# A nanobody against a Bacillus DUF4429 domain-containing protein

Target, the DUF4429 domain-containing protein: MKSVKLVTGKLTVDNEKVTIKPNMINRLLGKRTIDIYFEDITKVDVRKPSLFTRGVISFKFTPRTGYKKGKIGLASQDNSLIFKKKHRKFIAEVVSTIGK

Starting nanobody, numbered sequentially rather than by antibody convention: QVQLVESGGGLVQPGGSLRLSCAASRSLSSFSVVGWYRQAPGKERESVASHWSDDDPEYADSVKGRFTISRDNAKNTVYLQMNSLKPEDTAVYYCTTRDLITGRFSWGQGTQVTVSS

Predicted starting complex, target first:
Amino acid sequence: MKSVKLVTGKLTVDNEKVTIKPNMINRLLGKRTIDIYFEDITKVDVRKPSLFTRGVISFKFTPRTGYKKGKIGLASQDNSLIFKKKHRKFIAEVVSTIGK
Amino acid sequence: QVQLVESGGGLVQPGGSLRLSCAASRSLSSFSVVGWYRQAPGKERESVASHWSDDDPEYADSVKGRFTISRDNAKNTVYLQMNSLKPEDTAVYYCTTRDLITGRFSWGQGTQVTVSS
């Protein structure tokens, strides 16, 4: 289990899921902590960071039965995190762990 | 629309120093990142240094430890202090900003830095 504070929230990876915990600003904007199990992930997209561009990691996934998309449950928008150049190794480890 | 005006370039001997300035026509708080690119003759433009609005500065490996980026928000000005200059630092240096909301890049006209004996 490894956890790193990124730009827009904290990303935690264990042996079966990732957990996205939004930072304070994004919580005020209505984003919530979500768990995304590896078996539900269909794609992991990564945009690489540079000196003038933050990186982005996004988890495309199949919502579980009964999950409803609402004002505060924006799964497709809650499924991304912005990260810095110094986070590149951790992001690569997350992608490798998921295997997608 | 933002205007960026670079100054402080010139001819300097190896080992010397220069300080570049970039005056912006808007508050620096309107940018997510400000900084510098450079382009040497016959080469692709490369990023040199960046300063994010509330984060530590970042540098290209080739200039780390020799260059220091800073900003003065009251003057809407970004600086690049260049020490221990080398001939390979010879380039046109461009002030560069990225709009906080739109993500659009803006570029100055550039200032020439020449490091030669």

All structures and binding outcomes described here were computed, not measured.

## 1. E58N

Introducing E58N into the binder's CDR2 increased its predicted affinity, and this mutant became the current lead. Both side chains only grazed target L51 and K85. Nearby, binder D54 gained a backbone hydrogen bond to target K84, while binder D55 lost its salt bridge to that lysine. The benefit may have come from this local rearrangement.

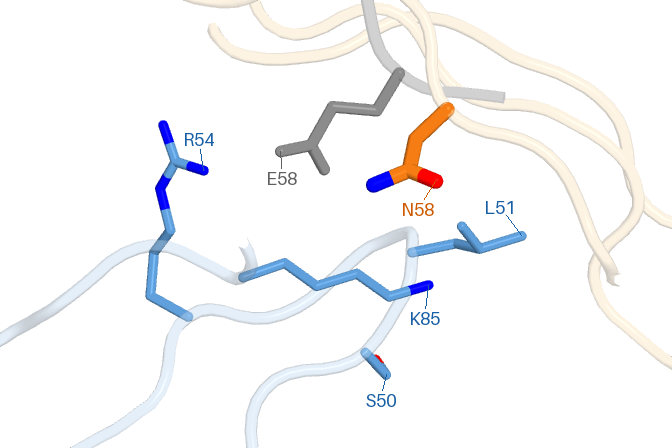
E58N beside target S50, L51, R54 and K85, with the old side chain gray, the new one orange and target residues blue. These views use one predicted model apiece and draw its polar contacts as dashes; some don't hold up in repeat predictions, and the text doesn't count them.

## 2. D55G, L100R and R104A

When D55G, L100R and R104A were modeled together, the complex was stabilized, and all three were carried forward. Glycine removed the salt bridge that D55 had by then formed with target R54, but binder D56 took it over. Binder R98 also gained packing and a hydrogen bond with target F52. CDR3 positions 100 and 104 made no lasting contact before or after, and no single swap could be credited.

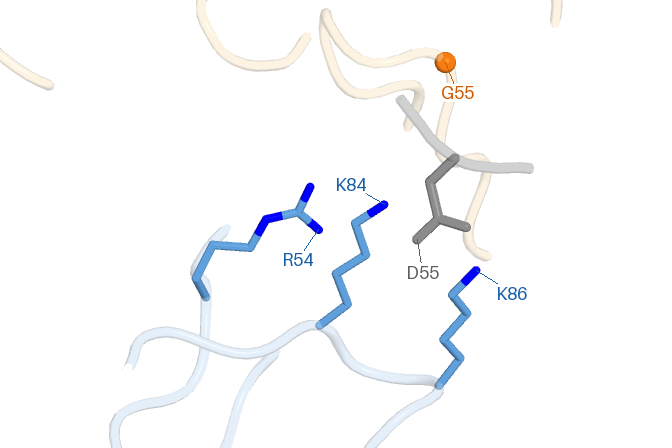
D55G beside target R54, K84 and K86.

## 3. V34I, N58S and R98G

Engineered into the current lead, V34I, N58S and R98G greatly loosened predicted binding, leaving no reliable pose. V34 had only brushed target F52, N58 had rested against target K85, and R98 had both touched F52 and hydrogen-bonded to its backbone. Losing the arginine was a plausible cause, though it was not tested alone.

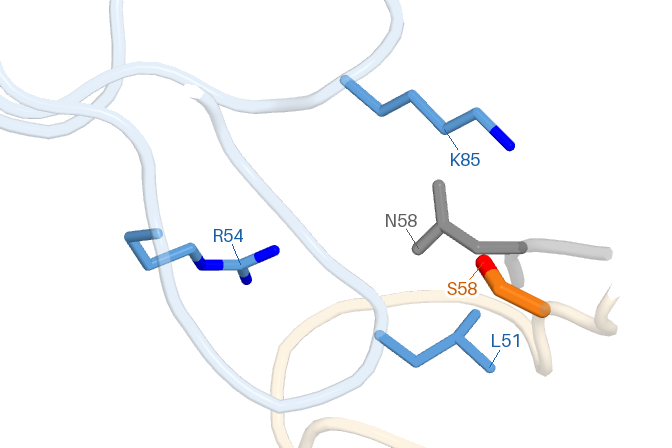
N58S beside target L51, R54 and K85.

## 4. S53D

On this prediction, S53D made binding essentially no different, and it was not kept. Neither serine nor aspartate at this CDR2 position steadily engaged the target, so the added charge apparently found no partner.

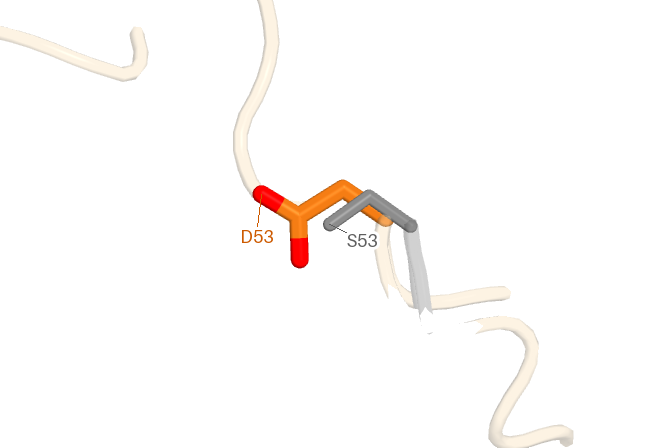
S53D, with no target residue close enough to draw.

## 5. I101R

I101R appeared, in the model, to render the binder about as potent at binding as the current lead, and was set aside. This CDR3 position lacked a lasting target contact with either side chain.

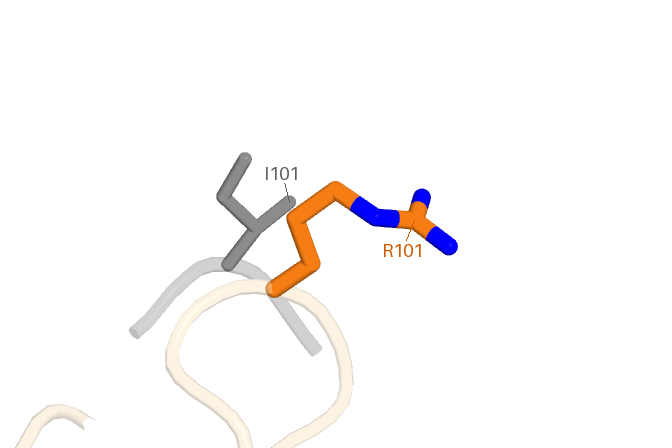
I101R, with no target residue in drawing range.

## 6. V33P

Introducing V33P into CDR1 decreased predicted affinity. Proline lay against target F52 as valine had, so the contacts did not explain the loss. Its restricted backbone and missing amide hydrogen may have suited the loop poorly.

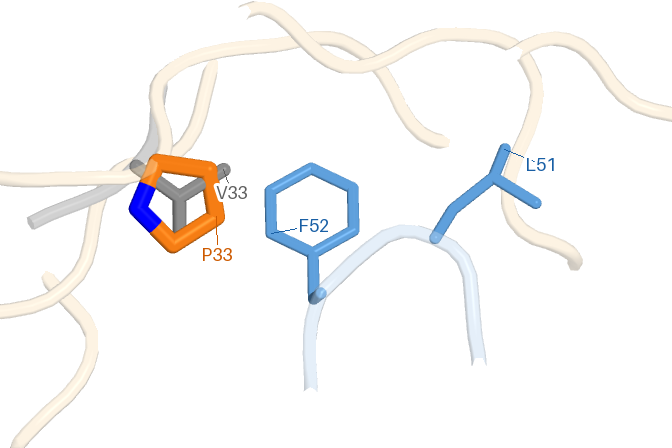
V33P beside target L51 and F52.

## 7. G35H

When G35H was modeled, the complex was severely destabilized, and the binder could not be placed with confidence. G35 in CDR1 had made only glancing contact with target F52. Having no side chain, glycine probably left room for the target's ring that histidine took away.

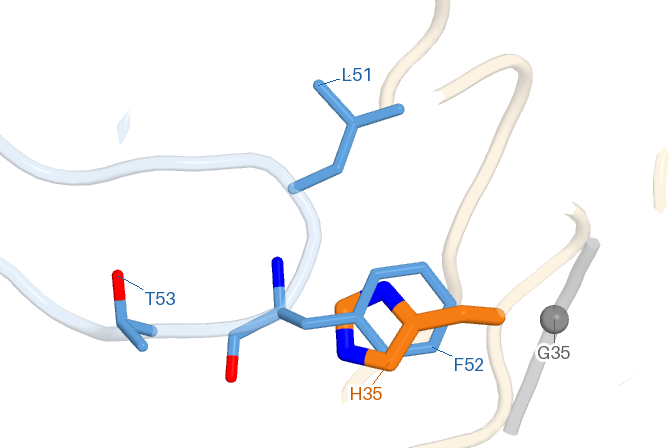
G35H overlaid on the lead's pose, with target L51, F52 and T53.

## 8. T96L

Engineered into the current lead, the CDR3 swap T96L loosened predicted binding. Leucine still touched target F52, but binder R98 lost both its packing against that residue and its hydrogen bond to the backbone. The longer side chain may have pushed the two apart.

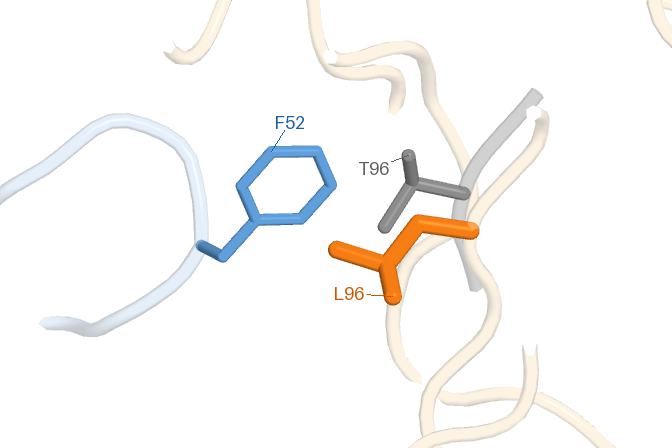
T96L beside target F52.

## 9. D56Q

On this prediction, D56Q made binding weaker. The CDR2 aspartate had formed a salt bridge with target R54 and leaned on target K84, whereas glutamine merely skimmed target K85 and K86. A neutral amide seemed a poor substitute for a carboxylate against this basic patch.

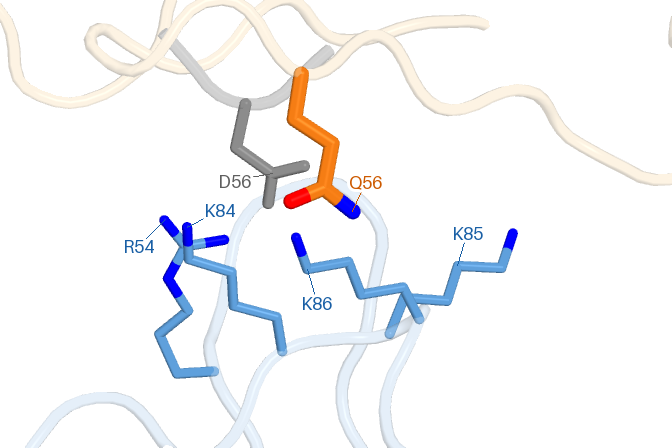
D56Q beside target R54, K84, K85 and K86.

## 10. T96W

T96W was predicted to render the binder far less potent at binding than the current lead, with no dependable pose. Threonine had sat directly against target F52, where a bulky indole probably could not fit.

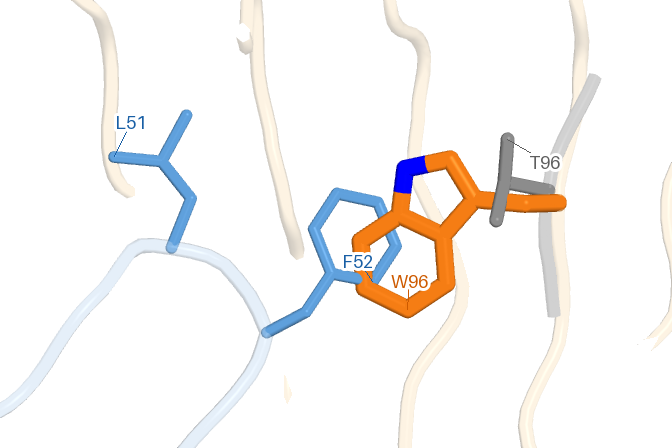
T96W overlaid on the lead's pose, with target L51 and F52.

## 11. I101Y

Introducing I101Y left predicted affinity about unchanged, and the lead stood. Like isoleucine and arginine, tyrosine found no steady partner on the target, suggesting that this position contributed little to recognition.

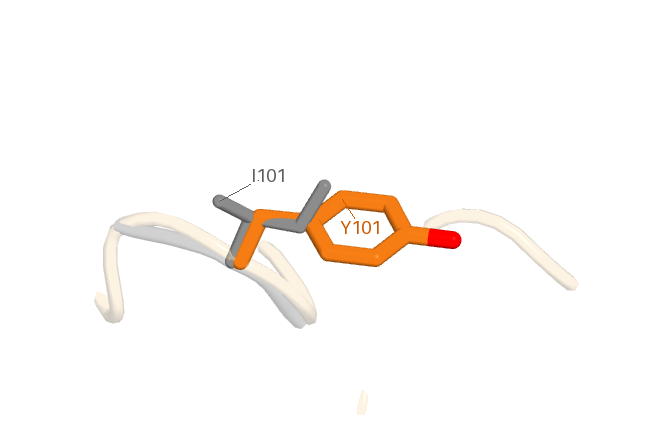
I101Y, with no target residue near enough to show.

## 12. N58H, R98D and F105L

When N58H, R98D and F105L were modeled together, the complex was greatly destabilized and no trustworthy pose emerged. N58 had contacted target K85, while R98 and F105 in CDR3 had both pressed against target F52. Shrinking two of that ring's neighbors, one with a charge reversal, may have disrupted its pocket, but the three effects could not be separated.

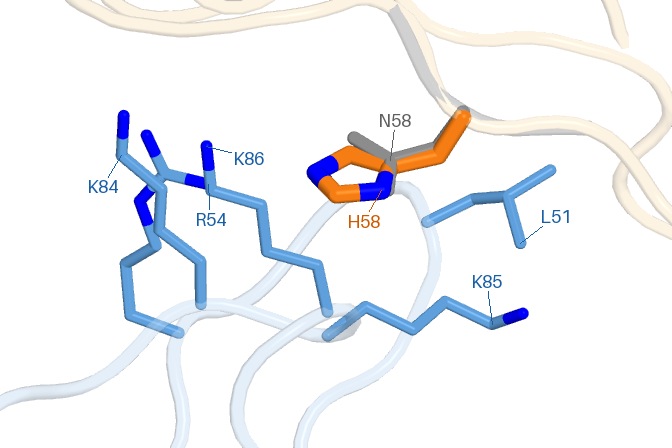
N58H overlaid on the lead's pose, with target L51, R54, K84, K85 and K86.

## 13. D56P, N58R and T96V

Engineered into the current lead, D56P, N58R and T96V loosened predicted binding. R58 kept the contact with target K85, and V96 that with target F52, although binder R98 no longer lay against F52. Proline gave up the aspartate's contacts with target R54 and K84, a likely contributor given the result for D56Q.

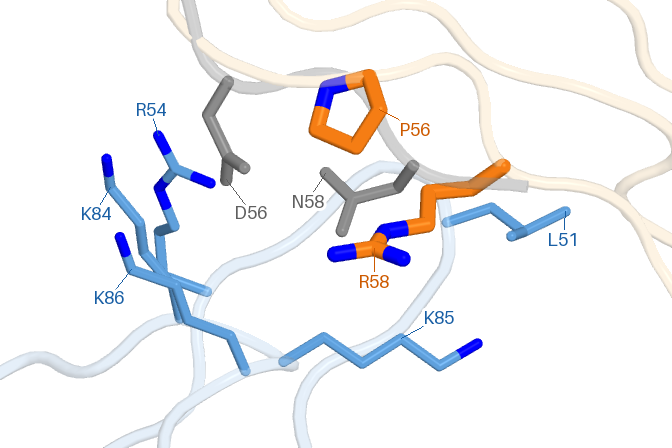
N58R and D56P beside target L51, R54, K84, K85 and K86.

## 14. P57I

On this prediction, P57I made binding stronger, and the mutant became the current lead. Neither residue steadily touched the target, so direct contacts offered no explanation. Removing proline may have let the CDR2 backbone position the flanking D56 and N58 more favorably.

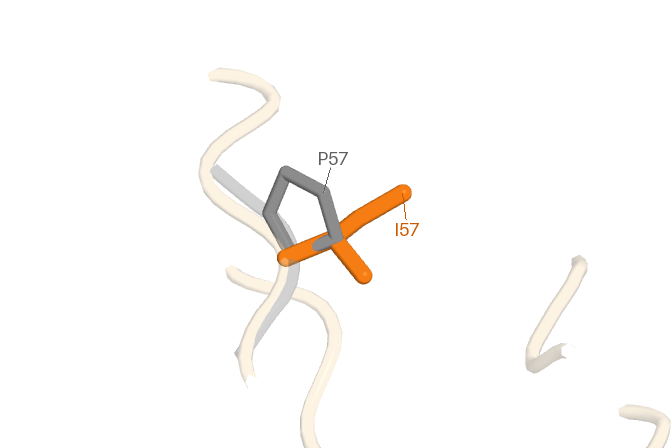
P57I, with no target residue close enough to draw.

## 15. T96V

T96V alone appeared to leave the binder about as potent at binding as the current lead in the model, and was not adopted. Valine, close to threonine in shape, maintained the contact with target F52. Set beside leucine and tryptophan, it suggested that size mattered here more than the hydroxyl. It also pointed to the CDR2 swaps as the problem in mutant 13, although the lead had since changed.

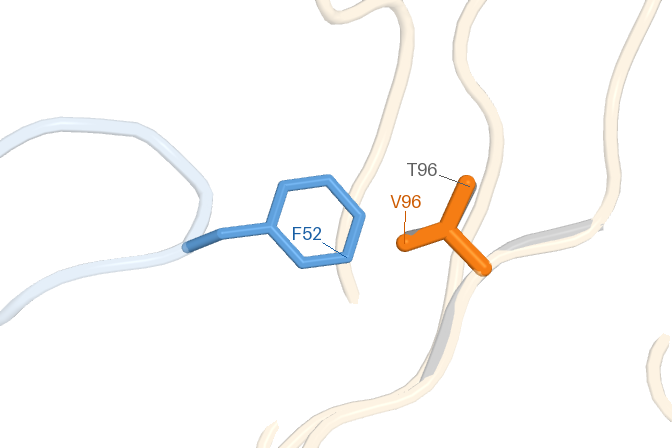
T96V beside target F52.

## 16. S50I

Introducing S50I into the binder sharply decreased predicted affinity and left its placement uncertain. This CDR2 serine had hydrogen-bonded to the backbone of target L51 while nestling against L51 and F52. Isoleucine lacked the hydroxyl and probably crowded both residues.

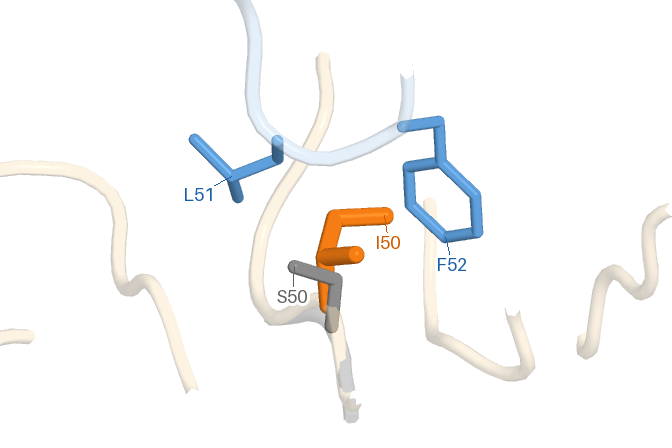
Binder S50I overlaid on the lead's pose, with target L51 and F52.

## 17. D56Y

When D56Y was modeled, the complex was strongly destabilized, with no credible pose. Tyrosine removed the charge that had paired with target R54. Its bulk near target K84 may explain why it cost more than glutamine had.

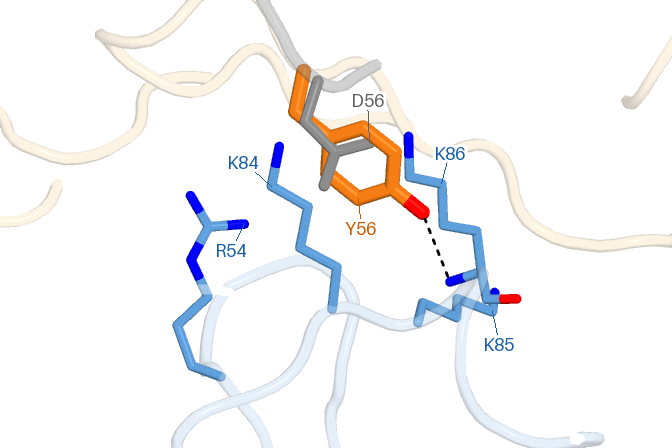
D56Y beside target R54, K84, K85 and K86.

## 18. S50T

Engineered into the current lead, S50T greatly loosened predicted binding. Threonine retained serine's hydrogen bond and packing, yet binder N58 lost its packing against target L51, as did binder R98 against target F52. A hydroxyl was evidently not enough: one extra methyl group seemed to disturb the surrounding fit, consistent with crowding by isoleucine.

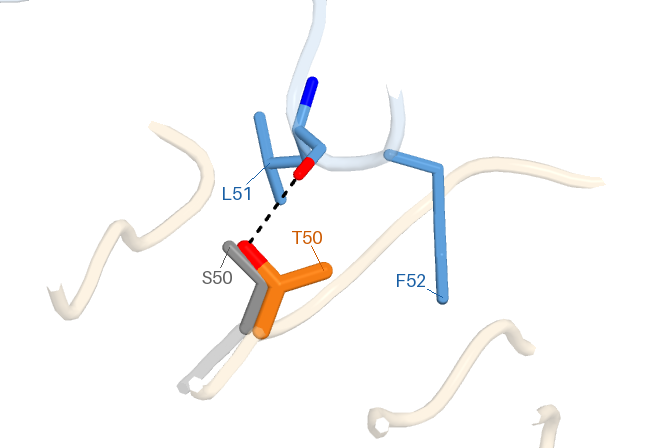
Binder S50T beside target L51 and F52.

## 19. G35R

On this prediction, G35R made binding far weaker, and no reliable arrangement of the complex remained. As with histidine, a large side chain probably intruded on the space that glycine had left for target F52.

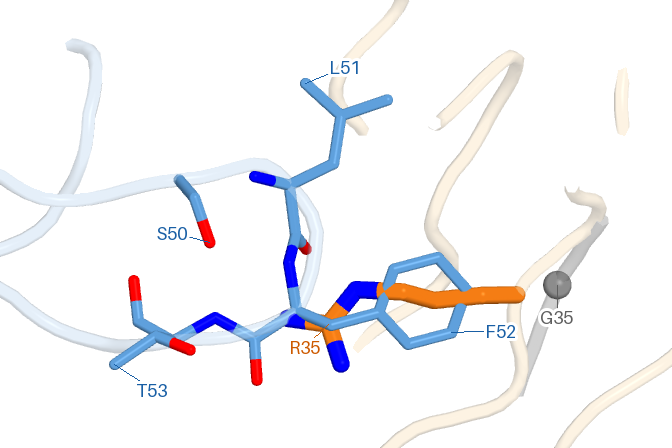
G35R overlaid on the lead's pose, with target S50, L51, F52 and T53.

## What the predictions favored

The best design was mutant 14, which carried E58N, D55G, L100R, R104A and P57I. It was predicted to bind far better than the starting nanobody, and its interface was modeled with confidence.

Final sequence: QVQLVESGGGLVQPGGSLRLSCAASRSLSSFSVVGWYRQAPGKERESVASHWSDGDINYADSVKGRFTISRDNAKNTVYLQMNSLKPEDTAVYYCTTRDRITGAFSWGQGTQVTVSS

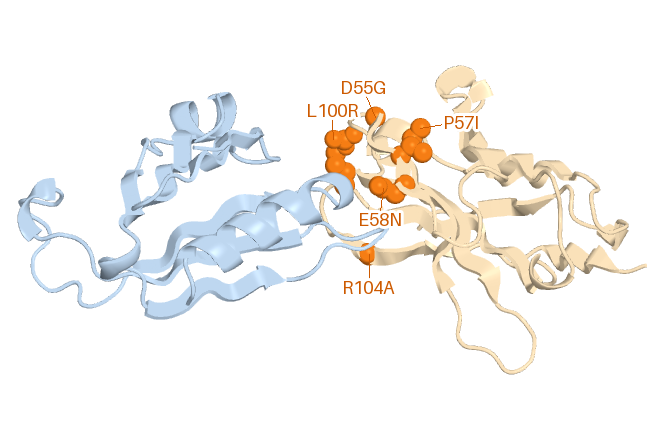
The whole final complex, with the target pale blue, the binder pale orange and side chains that differ from the start as orange spheres.

The predictions favored a close-fitting pocket for the target loop bearing L51 and F52. Binder V33, Y37, S47, S50, W52, T96, R98 and F105 surrounded F52, with S50, W52 and R98 also hydrogen-bonding to the loop's backbone. The preferred side chains were often small: glycine at binder position 35, serine at 50, and threonine or valine at 96. R98 and F105 appeared worth keeping, though they were changed only in combinations, while Y37, S47 and W52 were never varied.

Beside the pocket, the models favored an acidic CDR2 facing the target's basic residues. Binder D54 formed salt bridges with target R54 and K84, binder D56 paired with R54, and the neutral N58 rested against target L51 and K85. Isoleucine was preferred to proline at binder position 57, whereas the swaps tried at 53 and 101 made little difference. The changes to avoid, on these predictions, were proline at 33, loss of the aspartate at 56, and added bulk at 35, 50 or 96.